# A nanobody against the adaptor protein ClpS

ClpS is an adaptor that delivers substrates to the ATP-dependent Clp protease, and the version studied here came from the Bacteroidota/Chlorobiota group. The site lay on two helical segments and an adjoining loop, a surface of mixed aromatic, aliphatic and charged side chains.

Target sequence: MSEDEPKPDSTQVAEPLVDEEVDTGTSTRFQARVILYNDDFHSFDEVIGQLIKALNCSTQRAVYLTMKAHSEGKAEVFKGTYARCIRVSSILEEIALRTEIVY

Starting nanobody (VHH): QVQLQESGGGLVQAGGSLRLSCTASGRTSSILATGWFRQAPGKEREFVATVTSNGAYTDYADSVKGRFTISRDNAKNTVYLQMNSLKPEDTAVYYCAAAGSSGSILPSLYGYWGQGTQVTVSS

The two are predicted to dock like this:
């Protein structure tokens, strides 16, 4: 198990596929985004709380993302590796929020 | 409970500017964000701009980006919408709205609304 940098999305399996990612130009590795869709079933506080849980973000960012999803019908709430997007989407969907992972 | 009062609407020539104000009273510490919406005759109400209570995040409808600026003065519990380079298409009733952290069930995000102020842009 390789020593991780403080950037948790830099973890590699035992045999690197093509390159070592040490936060040195990882834009080609960020292929996915999590989209949160508006709904009329959740309270403001429920959505904010779940966003903080999923993203470990500030309350003000969670408020912003919730308002953006409401006003525009959807908002991109996270961007990262596919595996991290699955984790974020899974946490959001624990309370039946509607999400989509896009490439 | 929160009350919102808009002001600053009126008639203006295309290319002109107006500044709208939205002053909040009541339990204003419960407000997490304040925004502006507008409704033209025969159209649905549409989002214009929003700002979070600490000012850290703003957002705008694409149709107003670069022309409108939302800001806040926390000491006065007032949110402003500076509207520049106005077009006839901006003619609408403009509503201030606030989203709060109250325990109420919120089928929509914005639980508090002002009465609206008319903005008319002549060509």
């Amino acid at each position: 198990m390789s020593e991780d940098e403080p950037k948790p999305d830099s973890t590699q399996v035992a045999e690197p596929l093509v390159d070592e990612e040490v936060d040195t130009g990882t834009s080609t590795r960020f292929q996915a985004r999590v989209i949160l869709y508006n709904d009329d079933f959740h309270s403001f506080d429920e959505v904010i709380g779940q966003l903080i849980k999923a993203l470990n973000c500030s309350t003000q960012r969670a408020v912003y993302l919730t308002m953006k999803a409401h006003s525009e019908g959807k908002a991109e709430v996270f961007k990262g590796t596919y595996a991290r997007c699955i984790r974020v989407s899974s946490i959001l969907e624990e309370i039946a929020l509607r999400t989509e992972i896009v490439y | 409970q929160v009350q919102l009062q808009e002001s600053g609407g009126g008639l203006v020539q295309a290319g002109g500017s107006l500044r709208l104000s939205c002053t909040a009273s009541g339990r204003t510490s419960s407000i997490l964000a304040t925004g502006w919406f507008r409704q033209a005759p025969g159209k649905e109400r549409e989002f214009v701009a929003t700002v979070t209570s600490n000012g850290a995040y703003t957002d705008y409808a694409d149709s107003v980006k670069g022309r409108f600026t939302i800001s806040r003065d926390n000491a006065k519990n007032t949110v402003y919408l500076q509207m520049n380079s106005l077009k006839p298409e901006d003619t609408a009733v403009y509503y201030c709205a606030a989203a709060g952290s109250s325990g109420s069930i919120l089928p929509s995000l914005y639980g508090y609304w002002g009465q609206g102020t008319q903005v008319t842009v002549s060509s």

Residues are numbered sequentially along each chain, without an antibody numbering scheme. Every structure, gain, loss and neutral result below was estimated by computation, and none was measured. Each trial was compared with the template, the best design up to that point. The first template was the starting nanobody, which could not be placed reliably on the target.

## Trial 1: L32Y + A99V + P107G

With one mutation in CDR1 and two in CDR3, the nanobody was predicted to bind worse. Neither variant nor template had a dependable pose, so contacts offered no explanation.

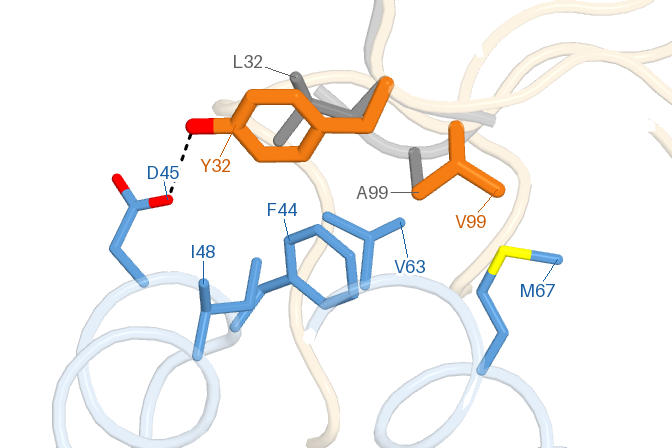
L32Y and A99V with target Phe44, Val63 and Met67, showing old side chains in gray, new ones in orange and target residues in blue. In every panel, a dashed line is a polar contact in that particular model; a bond that most other predictions lack is treated as absent in the text.

## Trial 2: L32Y + G100T + P107G

The predicted effect of this related set, again in CDR1 and CDR3, was negative. The binding mode remained uncertain, and the starting design stayed as the template.

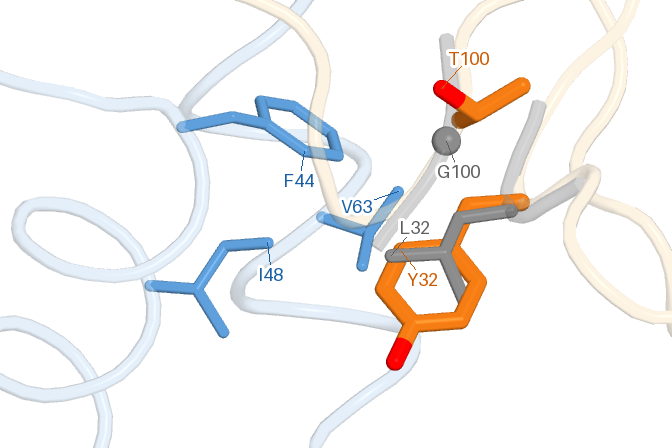
L32Y and G100T with target Phe44, Ile48 and Val63.

## Trial 3: A33G + I105H + P107G

These mutations in CDR1 and CDR3 made the nanobody far more likely to bind, by the model. A well-defined complex appeared. In CDR3, His105 lay against the target's Asp40 and hydrogen-bonded to its backbone, while Gly107 formed a main-chain hydrogen bond with the target's Asp39. Gly33, in CDR1, only grazed the target's Met67.

Glycine is more flexible than proline and restores a backbone NH, which may have let CDR3 fit the target's loop. P107G had not sufficed in the earlier combinations, however, and no mutation could be credited alone. All three entered the template.

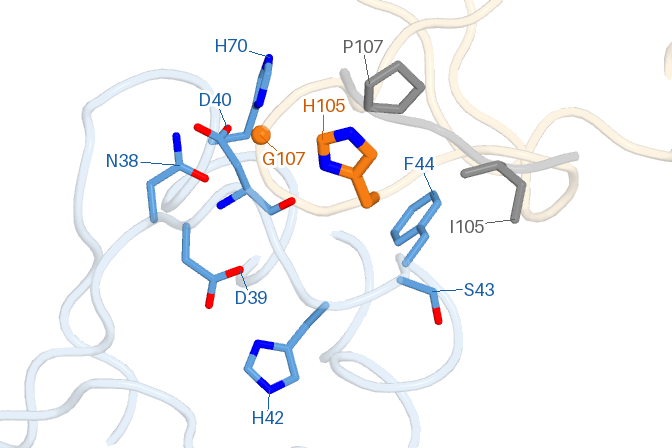
I105H and P107G with target Asp39, Asp40 and His42, the old binder superposed on the new pose.

## Trial 4: L32F

This CDR1 mutation was predicted to be severely damaging. Phe32 met the same target residues as leucine had, Phe44 and Val63. In CDR3, Leu106 gained contact with the target's His70, but Ala99 lost its contact with Phe44. The rigid ring may have disturbed the fit around Phe44, although these small shifts hardly accounted for so large a loss.

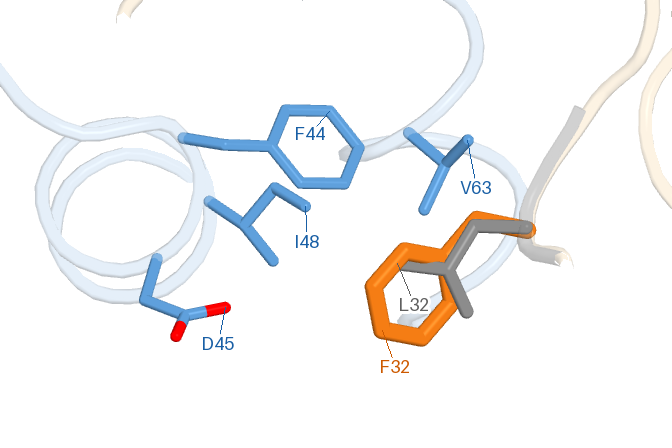
L32F with target Phe44, Ile48 and Val63.

## Trial 5: L32Y + S53R + H105M

With one mutation in each CDR, the modelled interaction got much weaker. Tyr32 preserved the contacts with the target's Phe44 and Val63. Ser53 had hydrogen-bonded to the target's Gln60, whereas arginine only brushed it, and neighboring Asn54 lost its own bond to Gln60. Met105 gave up the hydrogen bond and packing at the target's Asp40 and settled on Phe41.

The binder's Phe47 and Leu106 also lost contacts, though Tyr110 reached the target's Met67. The lost hydrogen bonds were a plausible cause, but the mutations could not be separated.

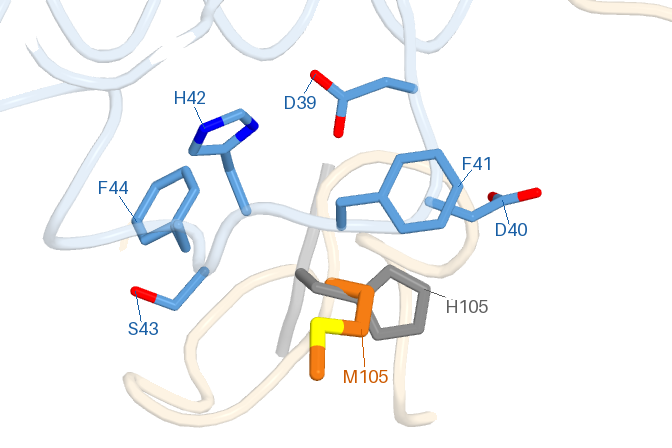
H105M with target Asp40, Phe41 and His42.

## Trial 6: A99V + G100T + Y110F

This trio in CDR3 was predicted to be advantageous. Val99 kept alanine's contact with the target's Phe44 and extended to Met67. Phe110 kept tyrosine's contact with the target's His70 and also reached Met67. Thr100, like the glycine before it, only skimmed Phe44, and the binder's Leu106 lost contact with the target's Asp39.

Methionine's flexible, nonpolar side chain suits aliphatic and aromatic partners, so better enclosure of Met67 probably helped. The three mutations were carried forward together.

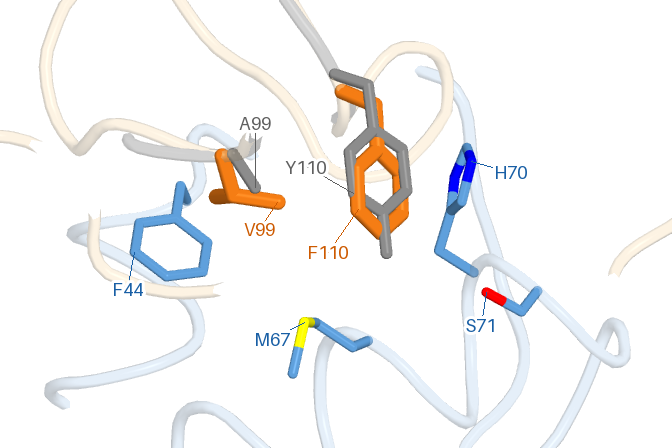
Y110F and A99V with target Phe44, Met67 and His70.

## Trial 7: Y57L + S104T + G107H

The variant, altered in CDR2 and CDR3, was predicted to bind worse. Leu57 still touched the target's Gln60, Arg61 and Tyr64, and Thr104 retained the main-chain bond to the target's Phe44. His107, however, exchanged glycine's backbone bond to the target's Asp39 for packing against Asp40.

The binder's Thr52, Asp59 and Leu106 also lost contact with the target's Val63, Tyr64 and Val47, respectively. The fit seemed to have loosened in both CDRs.

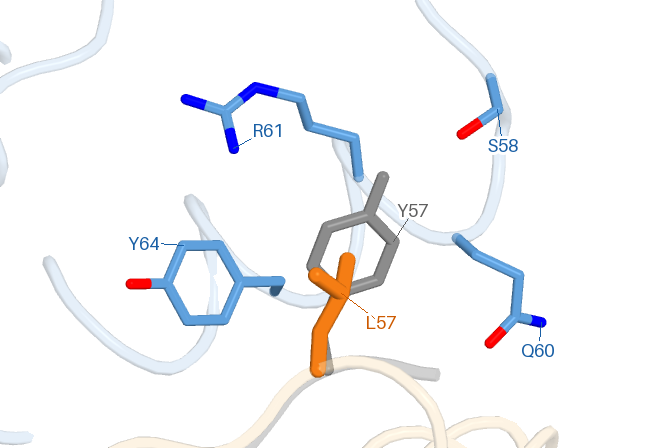
Y57L with target Gln60, Arg61 and Tyr64.

## Trial 8: L32V + T52N + S104Y

The predicted effect of these mutations, one per CDR, was strongly negative. Val32 and Tyr104 kept their predecessors' contacts. Thr52 had both hydrogen-bonded to the target's Gln60 and nestled against Gln60, Val63 and Tyr64. Asparagine added a bond to the Gln60 backbone but kept only the packing with Tyr64, and the binder's Ser53 lost a bond to Gln60.

In CDR3, His105 shifted from the target's Asp40 toward Phe41 and His42, and Leu106 reached His70. Threonine's mix of hydroxyl and methyl may have suited its partly nonpolar surroundings better, though T52N was not tested alone.

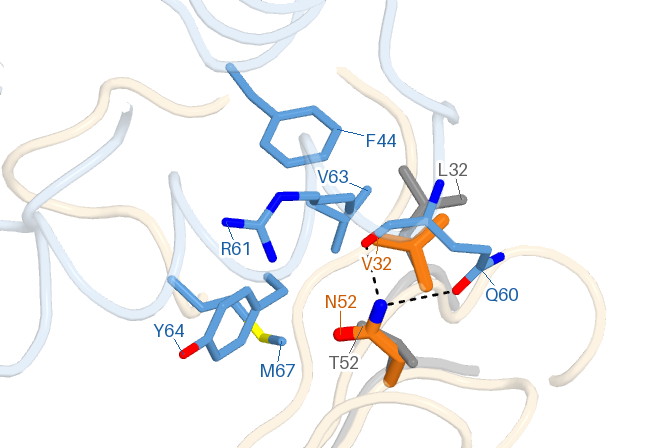
T52N and L32V with target Phe44, Gln60, Val63 and Tyr64.

## Trial 9: H105I

Restoring the original isoleucine in CDR3 was predicted to be tolerated, with essentially no change. In this template histidine simply rested against the target's Asp40, and isoleucine did the same while also touching His42. The imidazole ring therefore seemed dispensable here. With no gain from the swap, the template kept His105.

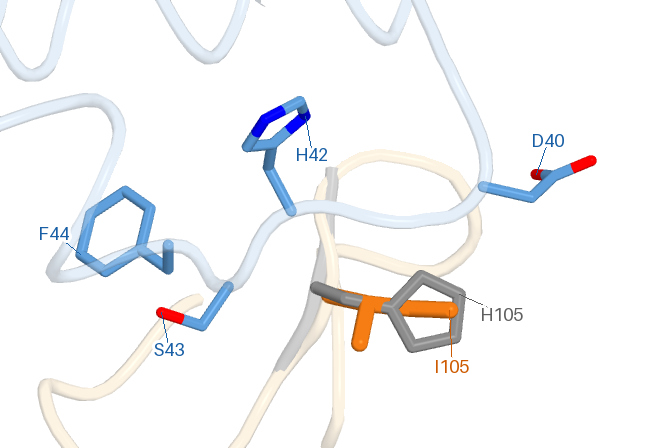
H105I with target Asp40 and His42.

## Trial 10: S101E + S104Q + F110I

These CDR3 mutations left the nanobody much less likely to bind, by the model. The complex could no longer be modelled with confidence. In the template, Ser101 had sat close to the target's Phe44 and Asp45, Ser104 had bonded to the Phe44 backbone, and Phe110 had covered Met67 and His70. Repulsion between glutamate and Asp45, or loss of the aromatic ring, could have contributed.

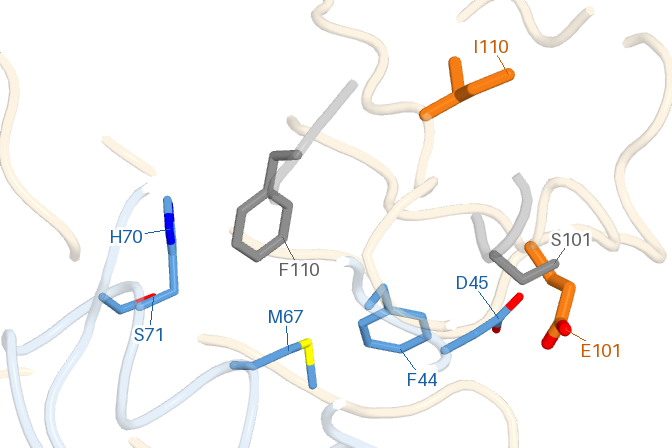
F110I and S101E with target Asp45, Met67 and His70, the variant superposed on the earlier design's pose.

## Trial 11: L109F

This single CDR3 mutation weakened the modelled interaction. Leu109 had fitted among the target's Phe44, Thr66, Met67 and His70, and phenylalanine no longer touched Met67. Ser104 also lost its main-chain bond to Phe44, while His105 and Leu106 parted from the target's Asp40 and Asn38. The larger ring apparently displaced the neighboring stretch of CDR3.

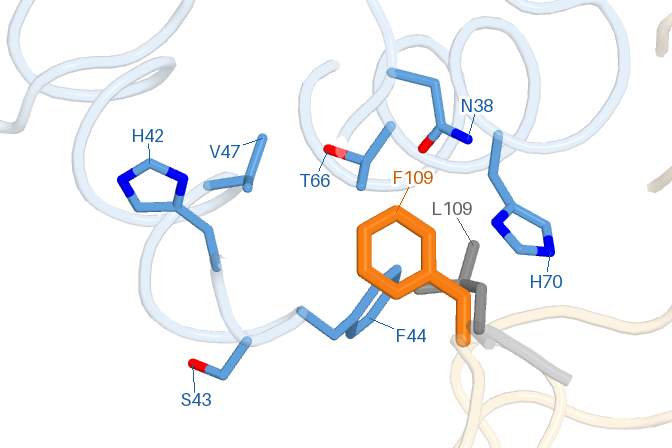
L109F with target Phe44, Thr66 and His70.

## Trial 12: L32Y

With this CDR1 mutation alone, the nanobody was predicted to bind better. Tyrosine lay against the target's Phe44 and Val63, as leucine had, and Ser101 in CDR3 now made firm contact with Phe44. L32Y joined the template.

Aromatic bulk alone was an unlikely explanation, since phenylalanine had fared very poorly in the model. The hydroxyl may have mattered, although it showed no hydrogen bond to the target, or the intervening CDR3 mutations may have changed the fit. The earlier setbacks involving L32Y had all included other mutations and used other templates.

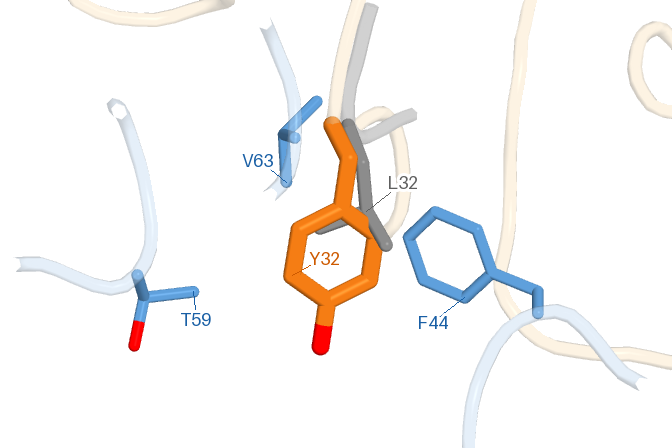
L32Y with target Phe44, Thr59 and Val63.

## Trial 13: Y32I + T100Y + S101L

This combination in CDR1 and CDR3 was predicted to be highly damaging. Ile32 still met the target's Phe44 and Val63, and Tyr100 stayed at the fringe of Phe44. Leu101 only grazed Phe44 and Asp45, losing serine's closer fit, and the binder's Leu106 parted from the target's Thr66. The added bulk in CDR3 thus brought no extra packing, though the contacts only partly explained the size of the loss.

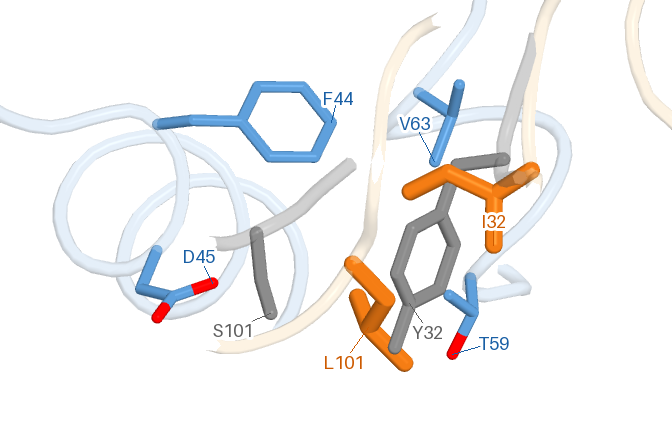
Y32I and S101L with target Phe44, Asp45 and Val63.

## Trial 14: S53F + S108F + F110A

After these mutations in CDR2 and CDR3, the nanobody was predicted to bind far worse. No reliable pose remained. S53F removed a hydroxyl from a residue that had hydrogen-bonded to the target's Gln60, and F110A removed the ring that had covered Met67 and His70. S108F introduced bulk where serine had just reached His70. Any of these could have upset the complex.

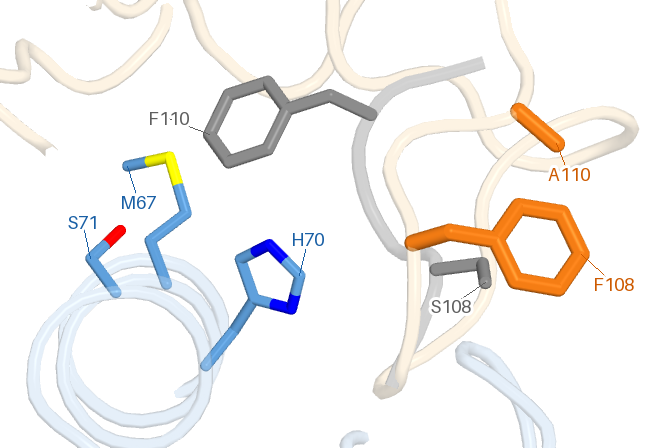
F110A and S108F with target Met67, His70 and Ser71, the variant superposed on the earlier design's pose.

## Trial 15: H105T + G107N + L109Y

The modelled interaction got weaker with these CDR3 mutations. Histidine had by now been resting on the target's His42 and Ser43, but Thr105 found no lasting partner. Asn107 lost the backbone bond to the target's Asp39. Tyr109 gained contact with Ser43 and a hydrogen bond to the His42 backbone, but lost Met67.

As with L109F, the binder's Ser104 lost its bond to the target's Phe44, again suggesting that a ring at position 109 displaced the loop. New contacts elsewhere, including a hydrogen bond from Tyr32 to the target's Asp45, did not compensate.

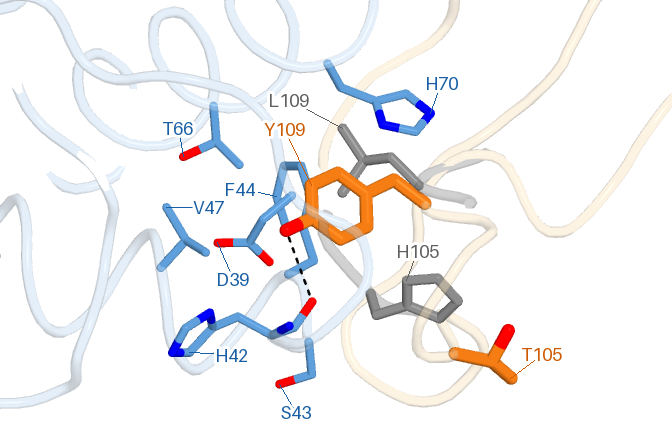
L109Y and H105T with target His42, Ser43, Phe44 and His70.

## Trial 16: S101I + L106V + L109I

Three β-branched residues in CDR3 had a negative predicted effect. Ile109 preserved leucine's contacts, while Ile101 only skimmed the target's Phe44 and Asp45. Leu106 had lain against the target's Asn38, Val47 and Thr66, with its backbone hydrogen-bonded to His42 and His70. Valine held none of these steadily, and the main-chain bonds from the binder's Ser104 and Gly107 disappeared too. It may have been too short to anchor the loop.

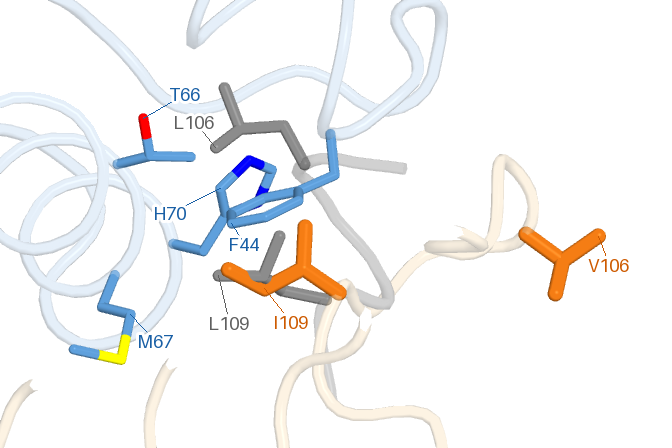
L106V and L109I with target Phe44, Thr66, Met67 and His70, the old binder superposed on the new pose.

## Trial 17: G107R

This CDR3 mutation made binding less likely, by the model. Arg107 nevertheless kept the main-chain bond to the target's Asp39, packed against Asp40, formed a salt bridge with it and added a backbone hydrogen bond to His70. The contacts did not explain the loss. Exposed salt bridges often contribute little, and glycine may simply have suited the loop's shape better.

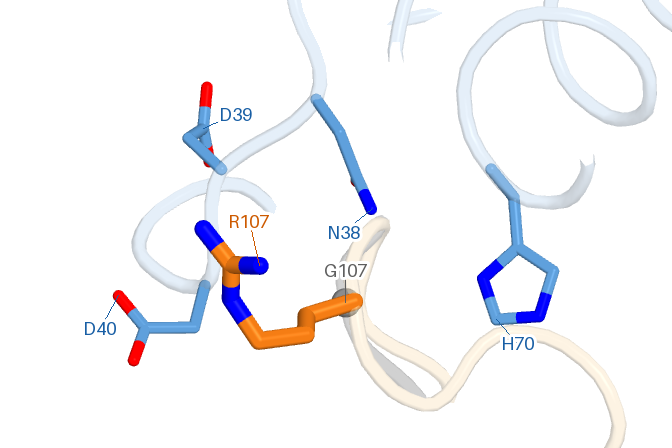
G107R with target Asp39, Asp40 and His70.

## Trial 18: L106R

On its own, this CDR3 mutation was predicted to be damaging. Arginine lost all of leucine's packing and backbone bonds and touched only the target's Phe41. The binder's Ser101 and Ser104 lost their hold on the target's Phe44, and Gly107 lost its bond to Asp39. Together with the valine variant, this suggested that leucine's size and nonpolar character held the surrounding loop in place.

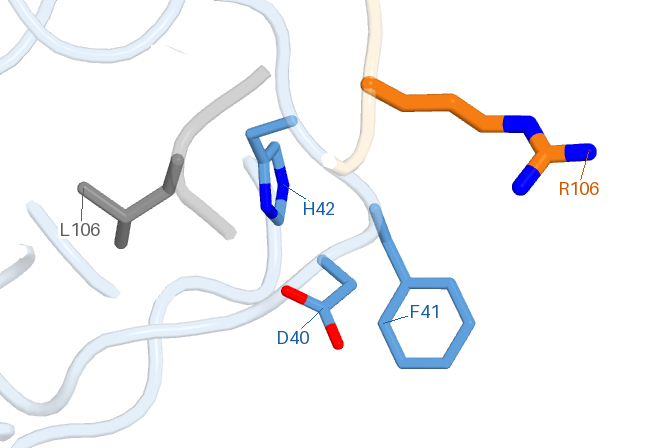
L106R with target Asp40, Phe41 and His42, the old binder superposed on the new pose.

## The final design

The best design overall was the template from trial 12, carrying L32Y + A33G + A99V + G100T + I105H + P107G + Y110F. It had a confidently modelled interface and was predicted to bind far better than the starting nanobody.

Final sequence: QVQLQESGGGLVQAGGSLRLSCTASGRTSSIYGTGWFRQAPGKEREFVATVTSNGAYTDYADSVKGRFTISRDNAKNTVYLQMNSLKPEDTAVYYCAAVTSSGSHLGSLFGYWGQGTQVTVSS

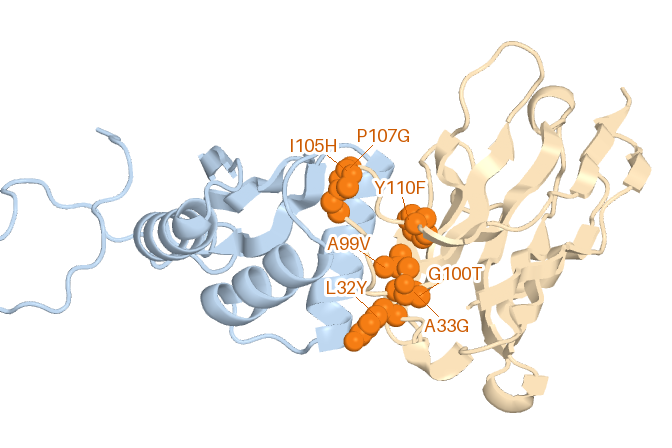
The whole final complex, with the target in pale blue, the binder in pale orange and side chains that differ from the start as orange spheres.

## What this target wants from a binder

The predictions favored close, largely nonpolar packing around the target's Phe44, Val63, Met67 and His70, supplied by the binder's Tyr32, Val99, Leu109 and Phe110. They also favored a CDR3 whose backbone could hydrogen-bond to the target's Asp39, His42 and Phe44. Leu106 appeared to anchor this segment, with small residues at 101, 104 and 107 around it, while position 105 accepted histidine or isoleucine.

In CDR2, the favored designs kept the small polar Thr52, Ser53 and Asn54 bonded to the target's Gln60, and Tyr57 against Arg61 and Tyr64, although none was varied alone. The binder's Asp59 formed a salt bridge with the target's Lys68, despite lying near the like-charged Glu72.

Single mutations argued against phenylalanine at 32 or 109 and arginine at 106 or 107. Combined mutations suggested avoiding bulk at 53 and 101 and loss of the ring at 110. Overall, the predictions favored preserving the backbone fit of CDR3 over adding side-chain contacts.